User: The target is a peptidase C39 domain-containing protein from Chloroflexota.

Target sequence: MPKPSIIPLEHHQQEHSASCLAACAVMVWSHLGVSVPEAEMRRILKTRPYAGAHPINLLRLSELGYTGWPFEGTEQGLRQRVVEGQPVIVCLWTAVLRHWADRSGADYQHTVVVVGWDDSSVLVHDPVLQYGPIELSWSEFRDTWRYTRQMMAVIEPSE

Starting nanobody, numbered sequentially along the chain: QVQLVESGGGLVQAGGSLRLSCTASGYIDGIYAMAWYRQAPGKERELVAAILDDDAKIYADSVKGRFTISRDNTKNTVSLQMDSLKPEDTAVYYCNAARTKNLYRSADGFWGQGTQVTVSS

Predicted complex (target, then binder):
């Protein structure tokens, strides 16, 4: 499988501690040519203070002409979608992520957007950060992704 | 754990109908969405229909107008009425229960074992 080009995604930092899914959806929608404030995306996805939003709420984008849904993915499926230029939202557990050091002791589901990969690393936009993308080693990525049963989601225009 | 039991699959001719049912039991607190997915051989699971905690109903484009999802909260049961079935609807259909974010390391959500739907021409 050929190494992909990096998907050009404009980074968006999450506005609240529980708004990672909304921030990921903002980034992916911007890539598809749709710009909305995160506050509007939080409303669409029924984002709750402190509890956030389960990725199944991406299905609510159907009211706006987009489909999205979480599913249990495979590494091969993830790699292939990125090769095809499709950004992929993934759910990770935060306890083992190195760049989450200032949040150590918290272990919960968090979402990021995968935009590239090579033999050694996965390139992600993590909305907790002011900038992106950043690299995760494949070892680090796999360790945290397996605890969500490799949950991933994509957003596409409806047909 | 939540246990999900699907029923209602089978063999039907094109143009026919089936009604799938999924009942949740066990520790069901915190379930706020139930969904039907399907998987044909060699393909990833794809969403068919979902019903969310506010009764929002969402359908894949390929089934809109033919399938209807419904929920009976008193029995923790979700049903999928499938009308005007086509050979391309042939797949194993899985029920999924989605929960809010949780503090466990295991994946969020639960799956049934699946029920086969076969649509012959």
């Amino acid at each position: 499988m050929p190494k992909p080009s990096i998907i050009p995604l404009e980074h968006h930092q999450q506005e609240h501690s529980a708004s990672c899914l909304a921030a990921c959806a903002v980034m992916v929608w911007s890539h598809l040519g749709v710009s909305v404030p995160e506050a509007e995306m939080r409303r669409i996805l029924k984002t709750r203070p402190y509890a956030g939003a389960h990725p199944i709420n991406l299905l609510r984008l159907s009211e706006l002409g987009y489909t999205g849904w979480p599913f249990e993915g495979t590494e091969q499926g993830l790699r292939q979608r990125v090769v095809e230029g499709q950004p992929v939202i993934v759910c990770l557990w935060t306890a083992v992520l190195r760049h989450w050091a200032d949040r150590s002791g918290a272990d919960y589901q968090h979402t990021v957007v995968v935009v590239g990969w090579d033999d050694s690393s996965v390139l992600v936009h993590d909305p907790v950060l002011q900038y992106g993308p950043i690299e995760l080693s494949w070892s680090e990525f796999r360790d945290t992704w397996r605890y969500t049963r490799q949950m991933m989601a994509v957003i596409e225009p409806s047909e | 754990q939540v246990q999900l039991v699907e029923s209602g699959g089978g063999l039907v001719q094109a143009g026919g109908s089936l009604r799938l049912s999924c009942t949740a039991s066990g520790y069901i607190d915190g379930i706020y969405a139930m969904a039907w997915y399907r998987q044909a051989p060699g393909k990833e699971r794809e969403l068919v229909a979902a019903i969310l905690d506010d009764d929002a109903k969402i359908y894949a484009d390929s089934v809109k107008g033919r399938f209807t999802i419904s929920r009976d909260n008193t029995k923790n049961t979700v049903s999928l009425q499938m009308d005007s079935l086509k050979p391309e609807d042939t797949a194993v259909y899985y029920c999924n229960a989605a929960r809010t974010k949780n503090l466990y390391r295991s994946a969020d959500g639960f799956w049934g074992q699946g029920t086969q739907v076969t649509v012959s021409s």

Reply: All structures and outcomes here are computed predictions, assessed at the interface rather than measured.

User: What does Y32I do in the binder's CDR1?

Reply: This mutant ranks far higher than the start. Y32 has no stable contact with the target, whereas I32 rests against target H54 and I56. The compact, branched side chain probably fits this patch better than an aromatic ring. The mutant becomes the parent sequence.

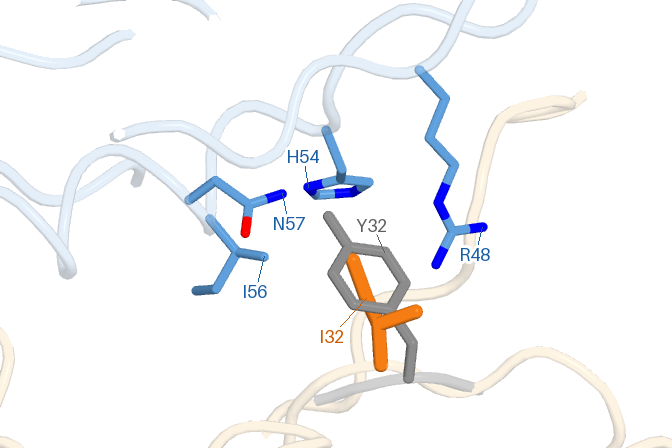
Y32I beside target R48, H54, I56 and N57, with the old side chain gray, the new one orange and target residues blue. In every panel, a dashed line is a polar contact in that particular model; a bond that most other predictions lack is treated as absent in the text.

User: What about D54V in CDR2?

Reply: It is predicted to bind far worse. Binder D54 forms a salt bridge with target R60, while valine finds no steady partner. Losing that charge pairing is the likely cost, though packing also changes elsewhere. D54 stays.

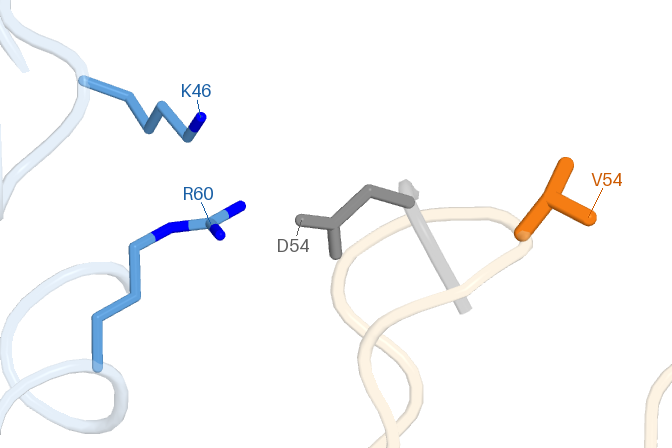
D54V with target K46 and R60.

User: And T100S in CDR3?

Reply: The modelled interaction is essentially unchanged. Both side chains only graze target R48, so threonine's extra methyl group seems to matter little. The parent sequence keeps T100.

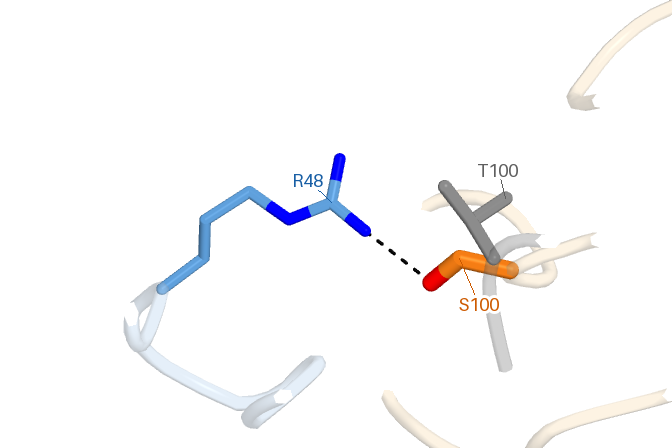
T100S with target R48.

User: How does A33L in CDR1 fare?

Reply: The modelled interface deteriorates sharply. A33 sits against target I56, and with leucine the binder cannot be placed reliably. There may be room only for a small side chain, though no dependable contacts confirm that. Alanine remains.

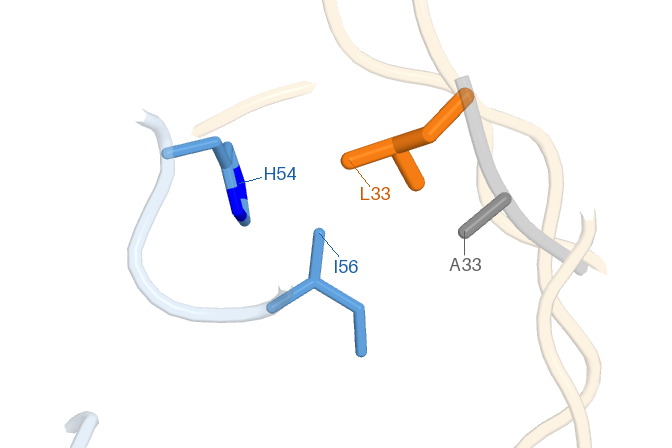
A33L with target H54 and I56.

User: What if I32G in CDR1 comes with L52I and I58L in CDR2?

Reply: That mutant ranks far lower and is dropped. In the parent sequence, I32 meets target H54 and I56, L52 meets target R60, and I58 meets target L59. The mutant's placement is uncertain. Disturbing these packing sites together may explain the decline, but no single swap can be blamed.

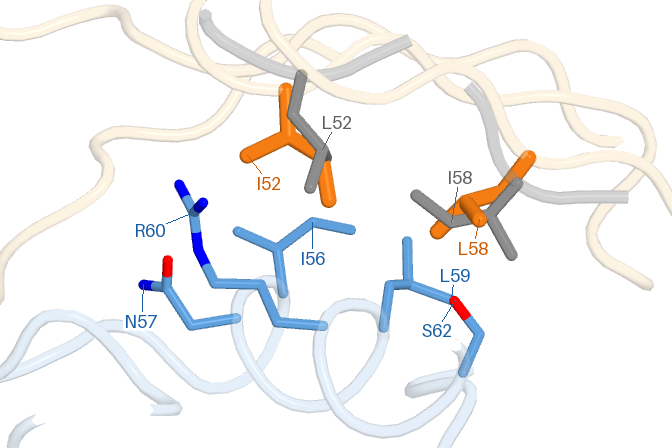
L52I and I58L with target I56, N57, L59, R60 and S62.

User: How about A98D, K101S and G109Y, all in CDR3?

Reply: Together they are predicted to destabilize the complex, so none is kept. D98 retains alanine's contacts with target H54 and I56, and S101 loses lysine's faint touch on target A51. Where binder G109 only brushes target R149, Y109 hydrogen-bonds to the backbone of target P70 and lies against target E72 and M151. Nearby loop residues gain contacts too, although binder R105 leaves target W93. The contacts do not readily explain the outcome, but placing a charge beside hydrophobic target I56 could be costly.

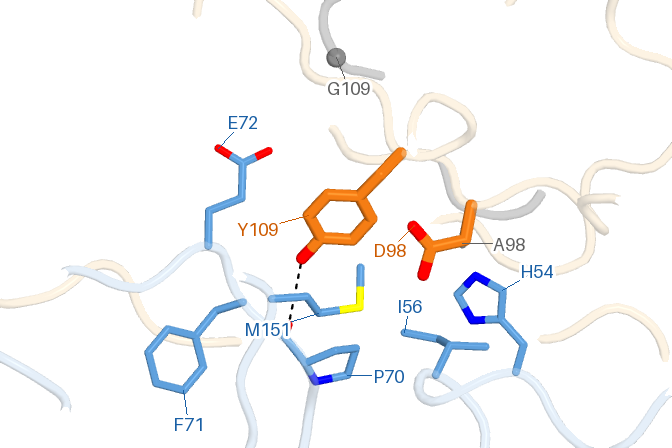
G109Y and A98D with target H54, I56, P70, F71, E72 and M151, the old binder overlaid on the new pose.

User: What happens with D54S in CDR2?

Reply: The modelled interaction gets much weaker. The parent sequence's salt bridge to target R60 gives way to a complex with no reliable arrangement. Serine is polar but neutral, so it presumably cannot replace the charge. The swap is discarded.

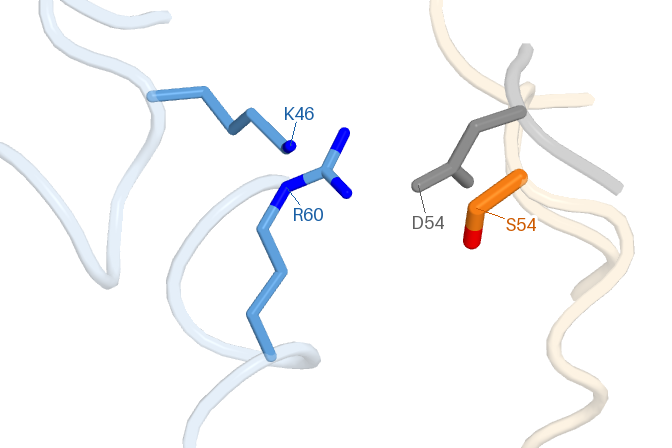
D54S with target K46 and R60.

User: And I58L on its own?

Reply: It ranks lower, so I58 stays. Leucine still touches target L59, but the binder shifts. Its framework W111 loses a hydrogen bond and packing with target E72, while salt bridges form elsewhere. Isoleucine's branching may seat the binder more favorably.

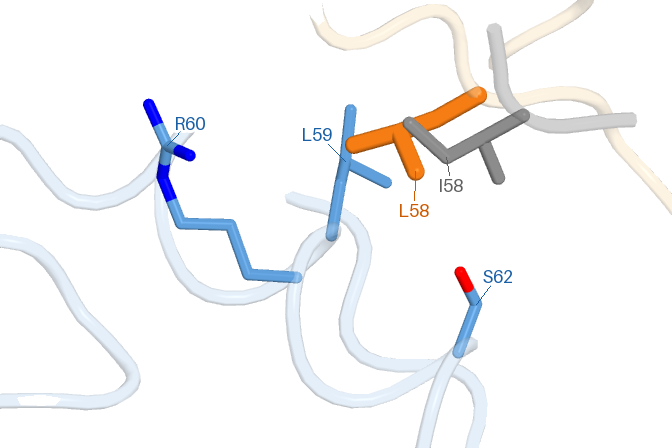
I58L with target L59, R60 and S62.

User: What does Y104P do in CDR3?

Reply: It ranks about level with the parent sequence and is not adopted. The binder moves, but neither tyrosine nor proline holds a lasting target contact, which may explain the tolerance.

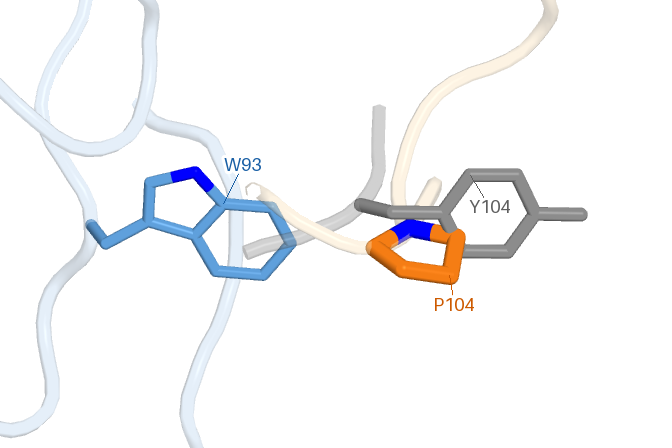
Y104P with target W93.

User: How does D54N in CDR2 compare?

Reply: It is predicted to destabilize the complex greatly. Asparagine only skims target R60 and E63, and the binder shifts, bringing its E44 against target G73 and T74. Asparagine is close to aspartate in shape, so this result, alongside valine and serine, points to the negative charge as what matters. Binder D54 is retained.

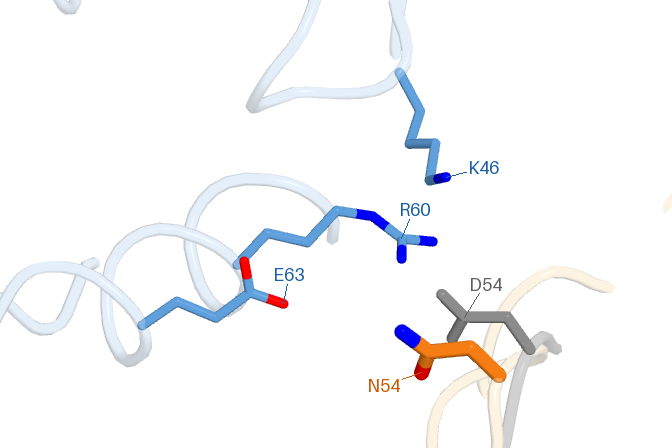
D54N with target K46, R60 and E63.

User: What about L52Q in the same loop?

Reply: Predicted binding is worse, and L52 stays. Glutamine keeps leucine's packing against target R60 and adds a hydrogen bond to it. Elsewhere, binder W111 loses target E72, while binder R45 pairs with that glutamate but approaches the like-charged target R149. These rearrangements may outweigh the new bond.

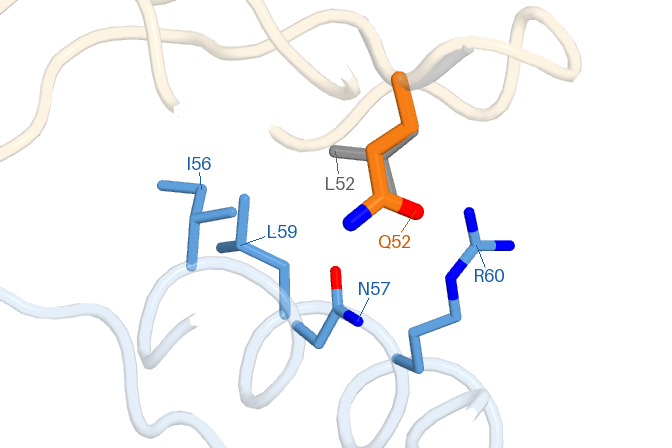
L52Q with target I56, N57, L59 and R60.

User: And S106R in CDR3?

Reply: The modelled interface improves. Serine has no consistent partner, whereas R106 lies against target W93, which binder R105 gives up. Arginine's long chain and flat, charged tip plausibly suit the tryptophan ring. S106R joins Y32I in the parent sequence.

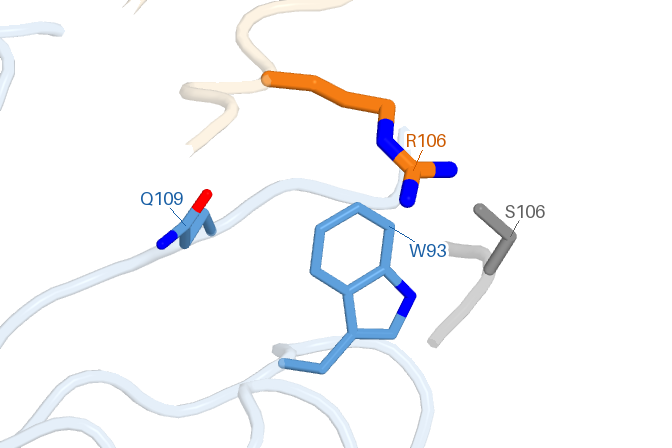
S106R with target W93 and Q109, the old binder overlaid on the new pose.

User: What does A98S do in that loop?

Reply: It is predicted to bind about equally well. Serine contacts target H54 and I56 just as alanine does, suggesting that the hydroxyl fits but adds little. A98 remains.

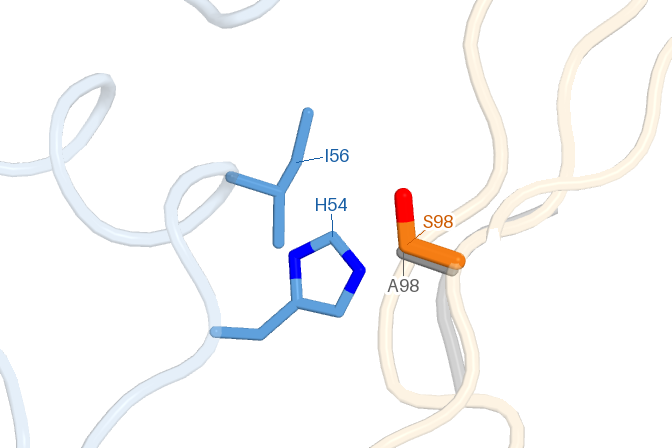
A98S with target H54 and I56.

User: How do Y104V, R105S and A107G fare together in CDR3?

Reply: The modelled interaction gets much stronger. Y104 only grazes target D107, whereas V104 nestles against target W93 and Q109. S105 trades arginine's contact with target Y108 for a light touch on target W93. Binder A107 contacts target H54 and Q109, while G107 instead makes a backbone-to-backbone hydrogen bond with target Y147.

Among other changes, binder R106 gains a salt bridge to target D107, and binder I32 loses target I56. Smaller residues may let the loop settle around R106, though the credit cannot be divided among them. All three swaps enter the parent sequence.

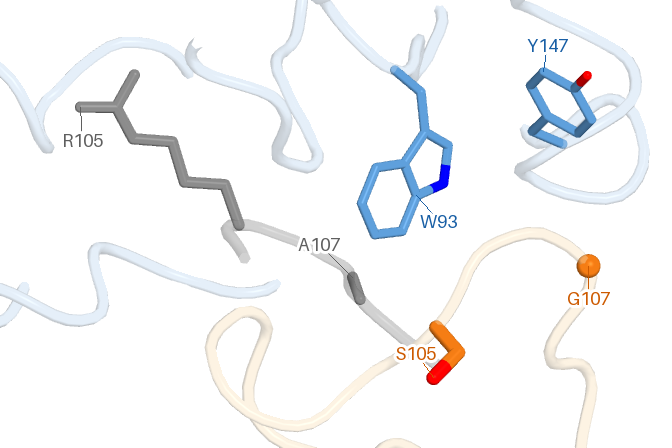
A107G and R105S with target W93 and Y147, the old binder overlaid on the new pose.

User: What about V104R, S105R and R106G together?

Reply: This mutant ranks far lower and is set aside. R104 only brushes target W93, losing valine's packing there and on target Q109. R105 leans on that tryptophan more than serine does, but G106 gives up arginine's contacts with target W93, Y147 and D107. Neighboring arginines apparently cannot stand in for R106.

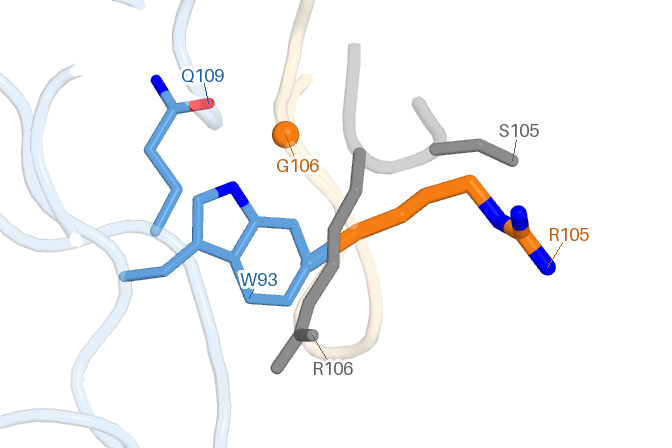
R106G and S105R with target W93 and Q109, the old binder overlaid on the new pose.

User: And R106G alone?

Reply: It is predicted to bind far worse. Glycine loses both the packing against target W93 and Y147 and the salt bridge to target D107, and binder E46, K101 and V104 also shed contacts. This swap alone is enough for a large decline, so R106 stays.

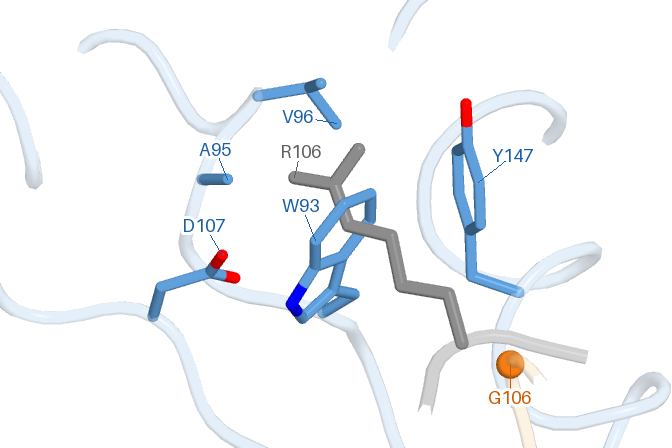
R106G with target W93, A95, V96, D107 and Y147.

User: What happens with R106V?

Reply: The modelled interface deteriorates greatly. The binder shifts, and valine settles against target P55, C91 and Q109 instead of arginine's partners. Binder G107 also loses its backbone bond to target Y147. Hydrophobic contact seemingly cannot replace arginine's reach and charge, and the parent sequence stands.

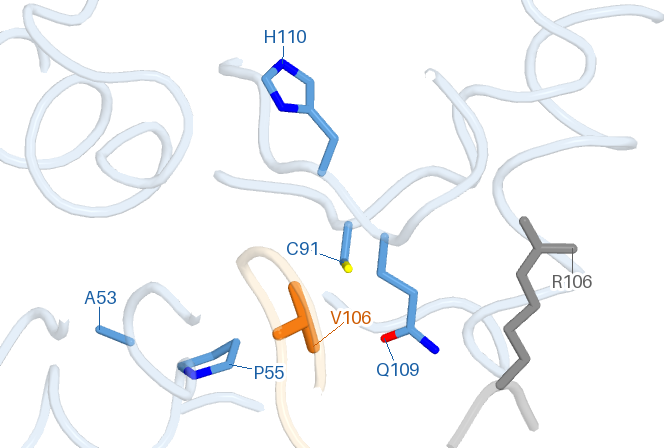
R106V with target A53, P55, C91, Q109 and H110, the old binder overlaid on the new pose.

User: Which design is best overall?

Reply: The one carrying Y32I, Y104V, R105S, S106R and A107G. It ranks far higher than the start, and its interface is predicted with confidence.

Its sequence is: QVQLVESGGGLVQAGGSLRLSCTASGYIDGIIAMAWYRQAPGKERELVAAILDDDAKIYADSVKGRFTISRDNTKNTVSLQMDSLKPEDTAVYYCNAARTKNLVSRGDGFWGQGTQVTVSS

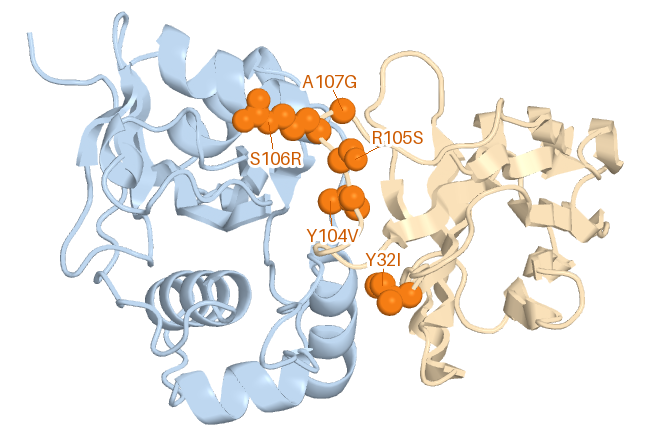
The whole final complex, with the target pale blue, the binder pale orange and side chains that differ from the start as orange spheres.

User: What does this target want from a binder?

Reply: The predictions favor two charged anchors: an aspartate at binder position 54 to pair with target R60, and an arginine at 106 to lie against target W93 and Y147 and pair with target D107. Around that arginine, they favor the compact combination of V104, S105 and G107.

They also favor closely fitted nonpolar side chains: isoleucine at 32 against target H54, small residues at 33 and 98 against target I56, leucine at 52 along target R60, and isoleucine at 58 on target L59. The binder's framework contributes too, with Y37 and L47 on target W69, E44 paired with target R81, and W111 on target E72.

The predictions argue against neutralizing either anchor, putting a bulky residue at 33, making 52 polar or changing the branching at 58, even when the swap brings new contacts.